Q: What is the target, and where does the binder sit?

A: It is a bacterial LamG domain-containing protein. The site is made of loops, mixing charged side chains with prolines and aromatic rings.

Q: Here is the target: MMNRYAIWTAIALVFAVAVYADEAAAPKEMKGMPLVYSDEFDSGIEKWTMTDPAAWKVVDDNGNKALSLYAESKYEPPVRSPKNIARIKDLNVGDCVIEVKMKQTGREYGHRDMCIFFGYTDPSHFYYVHLATKADEHANSIFLVNGTPRVSIAQERTGGTAWTDAYHTVRIERDTQVGTILVYFDDMTKPIMKATDKTFASGGIGFGSFDDVGNIDSVRVWGKVADKK

And the starting 86-residue minibinder: MTKLEEVKAKLKEAVERGSSITFRQSFRKGKTEVVVDFAPMNLERTEFEIVVQVFKYNDDGSLDEDYAEESYFNNYDDAVKEIEKV

Predicted structure:
Amino acid sequence: MMNRYAIWTAIALVFAVAVYADEAAAPKEMKGMPLVYSDEFDSGIEKWTMTDPAAWKVVDDNGNKALSLYAESKYEPPVRSPKNIARIKDLNVGDCVIEVKMKQTGREYGHRDMCIFFGYTDPSHFYYVHLATKADEHANSIFLVNGTPRVSIAQERTGGTAWTDAYHTVRIERDTQVGTILVYFDDMTKPIMKATDKTFASGGIGFGSFDDVGNIDSVRVWGKVADKK
Amino acid sequence: MTKLEEVKAKLKEAVERGSSITFRQSFRKGKTEVVVDFAPMNLERTEFEIVVQVFKYNDDGSLDEDYAEESYFNNYDDAVKEIEKV
Repeated sequence: MMNRYAIWTAIALVFAVAVYADEAAAPKEMKGMPLVYSDEFDSGIEKWTMTDPAAWKVVDDNGNKALSLYAESKYEPPVRSPKNIARIKDLNVGDCVIEVKMKQTGREYGHRDMCIFFGYTDPSHFYYVHLATKADEHANSIFLVNGTPRVSIAQERTGGTAWTDAYHTVRIERDTQVGTILVYFDDMTKPIMKATDKTFASGGIGFGSFDDVGNIDSVRVWGKVADKK
Repeated sequence: MTKLEEVKAKLKEAVERGSSITFRQSFRKGKTEVVVDFAPMNLERTEFEIVVQVFKYNDDGSLDEDYAEESYFNNYDDAVKEIEKV
């Protein structure tokens, strides 16, 4: 009677799958401000308004609902500024933190972008962050639209935003008293852009692209709600 | 009329109206794609910007990621010169 055994060393693969299971719920507060909007796109888009609704749809992106900008908008901005804007209805904030997961799905070139909008009062008055692979005078900066074509106001920025085929976490921190705007991409400890500007004290929040396409998910806004006007 | 001639005609109309083309206009010649866009630069629509993007495709149909050019013009004639280089 002979005992035989083969020794097999099992290689355990440890993935970051558990990271998603414990981090699903948004914190109720961020930097002393309450959560005022959260959206996973499980309940449609009735709380959203777009420059062209036909360019947007909810998709199933690998088992998660996402808001997709999938087509060119039939929208003429009043001055040289982004064409593709989806805004949260009835939200007006001053100080805020905006956090979103974004996937750029367009052509792989230097100006491929996604945008985040804030301080929005009308089609010619808002800030936006343009997140593009390569920086230049027209791309990958913080922009002011104040009745004129967009003007770059970033005082510091990286040479580009490192889009891949995956979702990335983007955060904007806005302090209206000092006028700071800080932008983060995946690493929440080191901003990729910084500006100081006090032009708009409050306004609406939106997401999109200058003239490109992509998906957004897990929208979260912490902020101080302001009166419209 | 060629696609190039159609794009030029639509661009001239946009410049004369002071209004953007609802859709970007584009054409291909071989493995080169030209995309032309128009936007007003002021609320009075007395100034505008024409953007010409040039993309190149590899033999396998993929985009050449290292080749993408954007040029900016404030008049029809200079934009057309760029478009016609293709």

What holds them together?

A: Binder R24 forms salt bridges with target E72 and D211, while binder E33, D37 and E49 pair with target R107, K83 and R80, respectively. Binder P40, M41 and L43 pack around target E76 to R80. All structures here, and all verdicts on binding, are computed rather than measured.

Q: What does M41W/E70A do to the binder?

A: Predicted affinity falls sharply, and no reliable pose emerges. Loop residue M41 lay against target R80 and P149, and strand residue E70 hydrogen-bonded to target H111. Tryptophan may be too bulky, and alanine cannot make that bond, but either edit could be responsible.

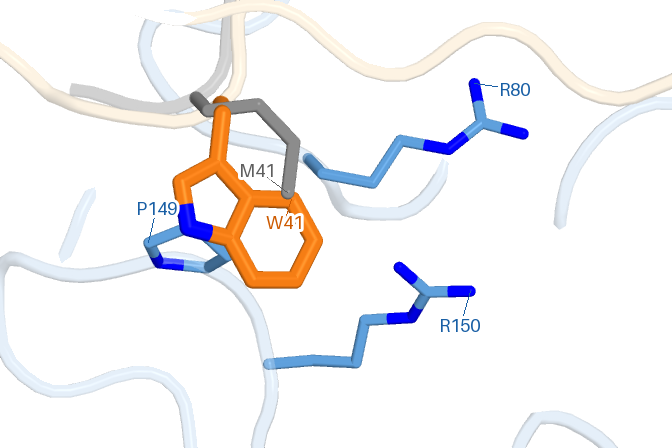
M41W beside target R80, P149 and R150, with the old side chain gray, the new one orange and target residues blue. Here and below, any dashes link polar atoms that lie close in one sampled model; a bond that most other predictions lack is treated as absent in the text.

Q: And A68P alone?

A: Predicted binding is improved, making this the working design. Like alanine, proline packs against target Y109, and it may stiffen the loop. Binder Y57 and Y72 gain hydrogen bonds to target R107 and H138. Binder E65 leaves the like-charged target E108, though binder E70 loses its packing on H111.

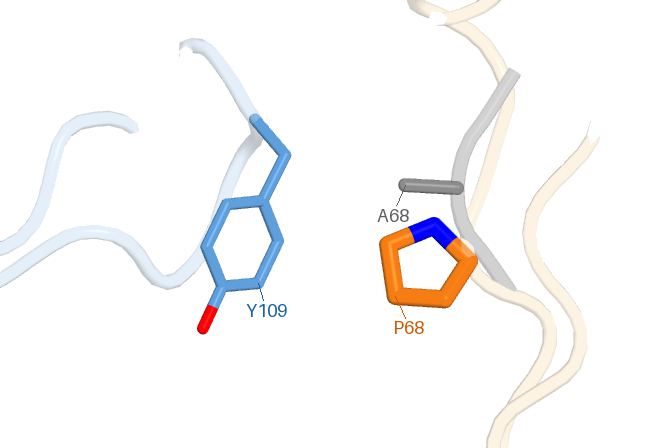
A68P beside target Y109.

Q: What about F23K/P40A/E70D?

A: Predicted affinity rises, and all three edits enter the working design. In the loop, F23 only grazed target E72, whereas lysine packs against target K74. A40 keeps the backbone hydrogen bond to target R80 but loses proline's packing on E76, and the shorter D70 gives up the bond to target H111. These contacts don't clearly explain the gain.

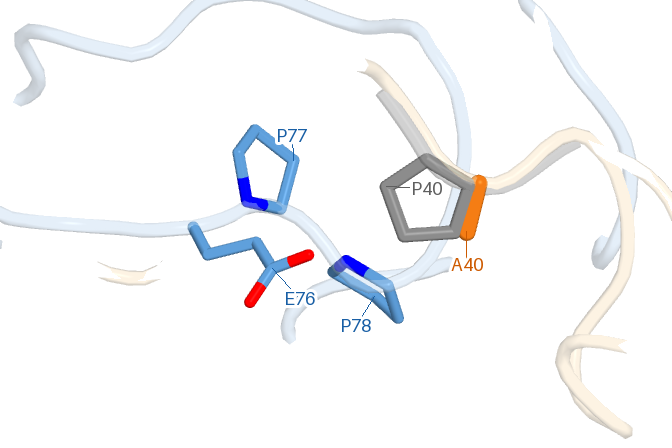
P40A beside target E76, P77 and P78.

Q: How does K23R/M41S/Y57D fare?

A: Predicted binding is greatly reduced. R23 still packs on target K74 but brings positive charge close to it. Serine loses methionine's packing on target R80 and P149, and D57 loses tyrosine's hydrogen bond to target R107. Each change is a plausible cost.

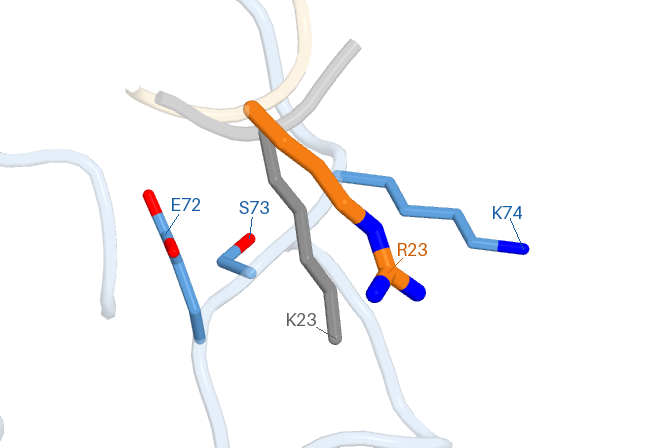
K23R beside target E72, S73 and K74.

Q: And L43P by itself?

A: Predicted affinity falls. Leucine in this loop covered target P78 and V79, while proline reaches only V79. Binder R45 gains a hydrogen bond to the target E76 backbone, apparently too little to make up for lost packing or a constrained loop.

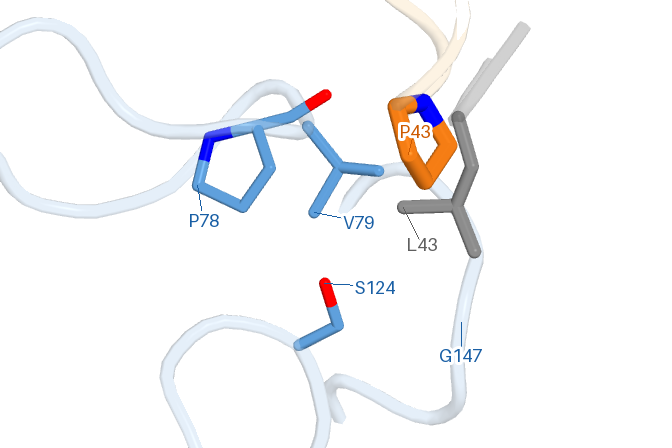
L43P near target P78, V79, S124 and G147.

Q: What comes of S19G/L43Q/V51A?

A: Predicted affinity drops steeply. Glycine removes a loop hydrogen bond to target E76. Q43 trades nonpolar packing on target P78 and V79 for a hydrogen bond to S124, possibly a poor exchange. Strand position 51 only brushes target R80 either way.

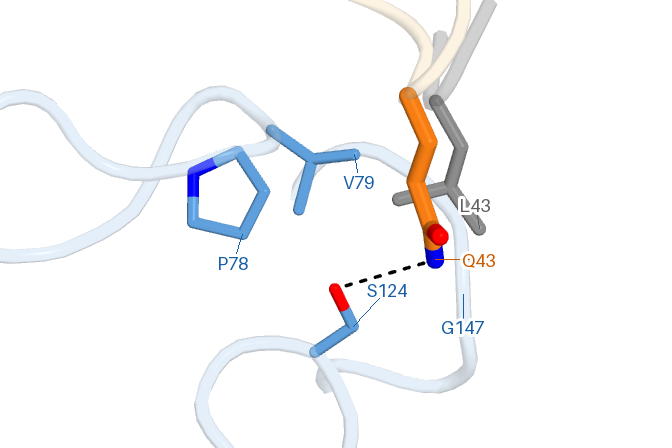
L43Q near target P78, V79, S124 and G147.

Q: What about the conservative set A39V/L43I/E49D?

A: Predicted binding is much reduced, with no dependable pose. Strand residues A39 and E49 both met target R80, by packing and a salt bridge respectively, while L43 lay on target P78 and V79. Added branching or a shorter acid may spoil that fit.

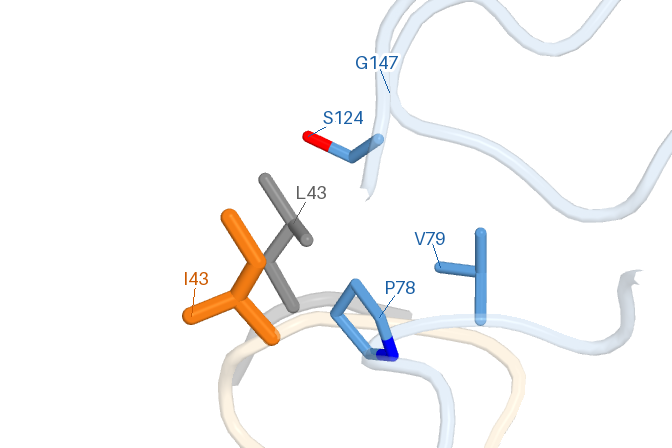
L43I, laid onto the earlier design's pose, near target P78, V79, S124 and G147.

Q: And E33V alone?

A: Predicted affinity falls a long way, and the binder cannot be placed with confidence. This strand glutamate formed a salt bridge with target R107, which valine cannot do. As the only edit, it suggests that the charge pair is an anchor.

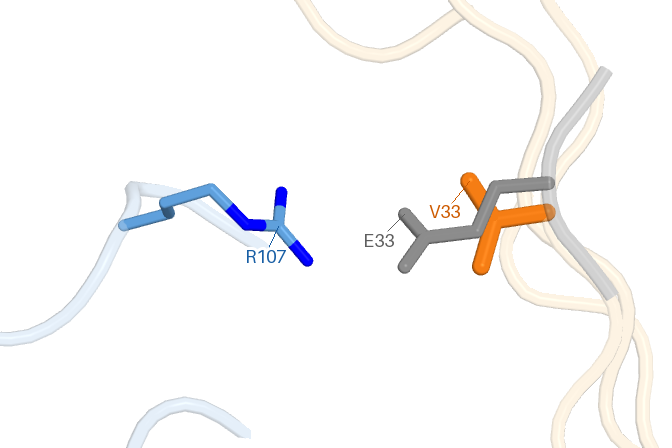
E33V beside target R107.

Q: What does T22G/A40P do?

A: Predicted binding is improved, and this becomes the working design. T22 had no steady contact, while glycine lightly touches target S73, K74 and K83, perhaps letting the loop settle closer. The restored P40 packs on target E76 and P78 and keeps the backbone bond to R80. Neither edit can be credited separately.

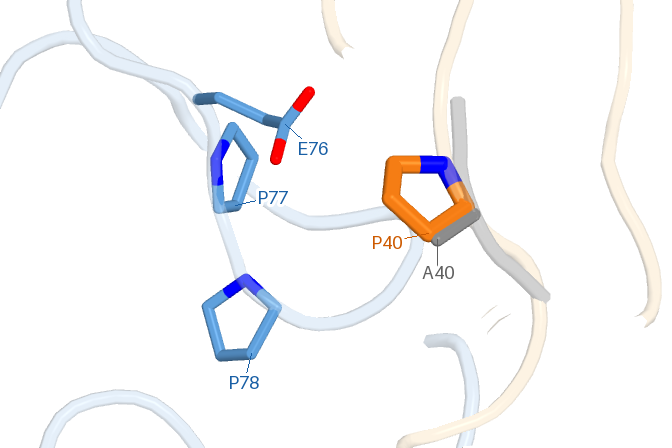
A40P beside target E76, P77 and P78.

Q: How about V35E/A39G?

A: Predicted affinity falls. Strand residue V35 had no lasting contact, and glutamate adds a salt bridge to target R107. However, G39 loses alanine's packing on target R80, binder Y57 loses its bond to R107, and binder R24 now lies near the positive charge of R107 instead of K83. The losses seem to outweigh the new bridge.

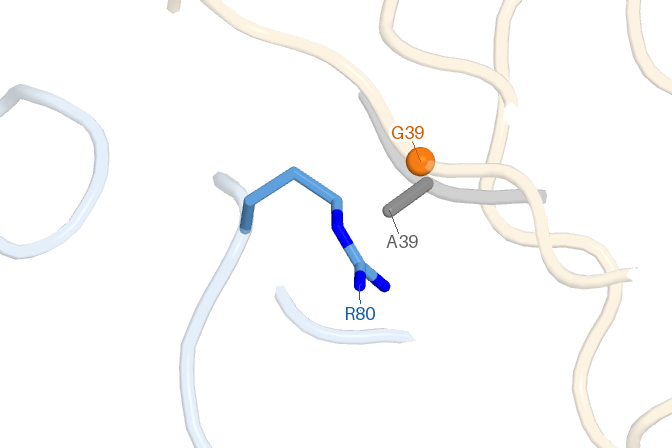
A39G beside target R80.

Q: And K23E/F55D/L63Q?

A: Predicted binding is severely reduced, leaving no trustworthy pose. K23 packed on target E72 and K74, strand residue F55 on target R107 and Y109, and loop residue L63 on R107. Glutamate may repel E72, and the other edits replace nonpolar surfaces with polar groups.

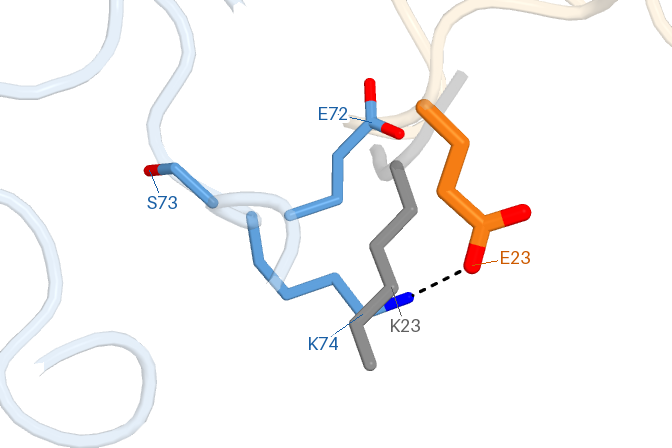
K23E beside target E72, S73 and K74.

Q: What follows from G22P/P68E?

A: Predicted affinity goes down. P22 loses glycine's light contacts. E68 packs on target Y109 and H111 and hydrogen-bonds to the backbone of G110 and H111. Yet binder E65 returns beside the like-charged target E108, and binder P40 slips off target P78. Altered loop shapes may cost more than the added bonds provide.

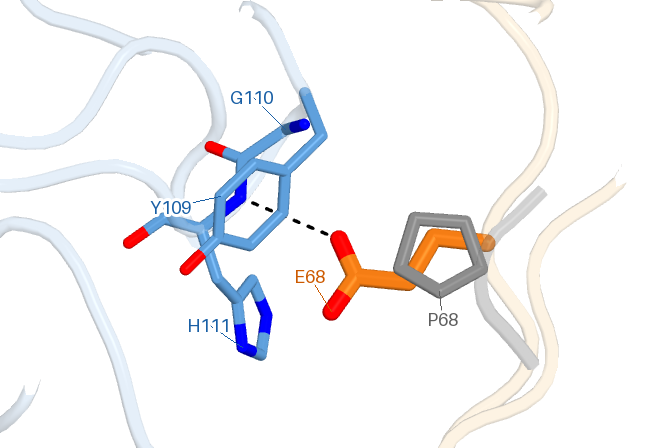
P68E beside target Y109, G110 and H111.

Q: And A39G/L43P together?

A: Predicted binding is strongly reduced. Leucine packed on target V79 in the working design, and proline reaches both P78 and V79, while binder N42 gains a backbone bond to P78. But G39 loses contact with target R80, and binder P40 loses its backbone bond there, suggesting that the hold on R80 matters more.

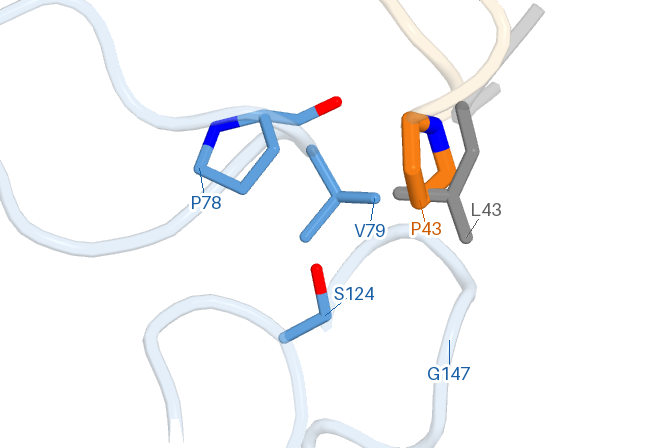
L43P near target P78, V79, S124 and G147.

Q: What about E49D/L63Y?

A: Predicted affinity falls sharply. D49 keeps the salt bridge to target R80 and packs against it, and tyrosine extends leucine's contact from target R107 to E108 and Y109. Binder P40 loses target P78, and binder R24 moves away from the like-charged target K83. The contacts don't explain so large a drop.

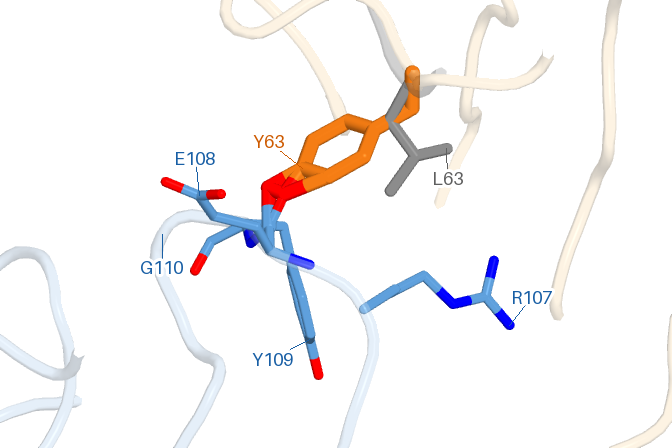
L63Y near target R107, E108, Y109 and G110.

Q: And V35F/P40A/L43A?

A: Predicted binding is greatly reduced. F35 adds packing on target R107, as binder R45 does on target E76. But A40 keeps only the backbone bond to target R80, and A43 merely skims target P78 and V79. Shrinking both side chains probably leaves this loop poorly covered.

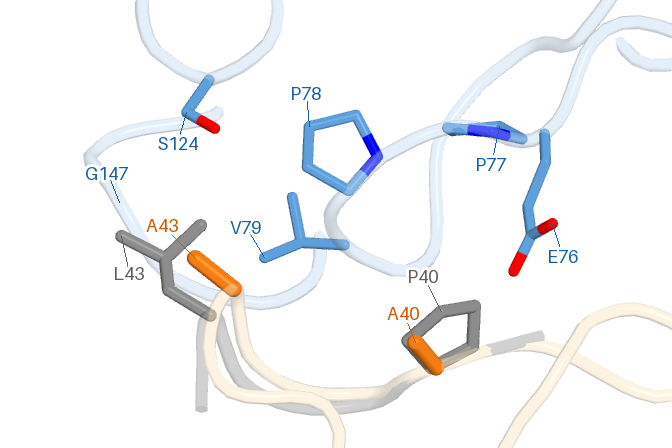
P40A and L43A near target E76, P77, P78, V79, S124 and G147.

Q: Which design is best overall?

A: The working design carrying T22G/F23K/A68P/E70D, with P40 restored. Its predicted affinity is far above the start's, and its interface is modelled with confidence.

Its sequence is: MTKLEEVKAKLKEAVERGSSIGKRQSFRKGKTEVVVDFAPMNLERTEFEIVVQVFKYNDDGSLDEDYPEDSYFNNYDDAVKEIEKV

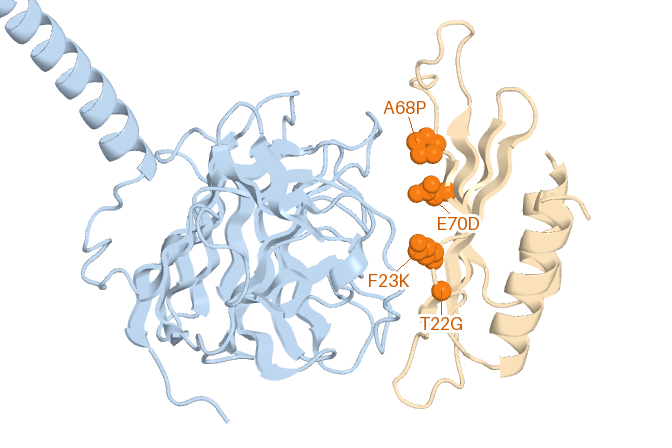
The final complex, with the target pale blue, the binder pale orange and side chains that differ from the start as orange spheres.

Q: What does this target want from a binder?

A: The predictions favor complementary charges: binder R24 for target E72 and D211, E33 for R107, D37 for R80 and K83, E49 for R80, and R45 for E76. They favor fitted nonpolar side chains too: binder A39, P40, M41 and L43 along target E76 to R80, and F55, L63 and P68 around target R107 and Y109. Binder G22 and K23 appear to suit the target loop from E72 to K74, and binder Y57 supplies a hydrogen bond to R107.

The single edits support proline at binder position 68 and argue against valine at 33 or proline at 43. Evidence from combined edits is less certain, but it discourages resizing 39, 41 or 49, making the nonpolar contacts polar, and adding contacts at the expense of the hold on target R80.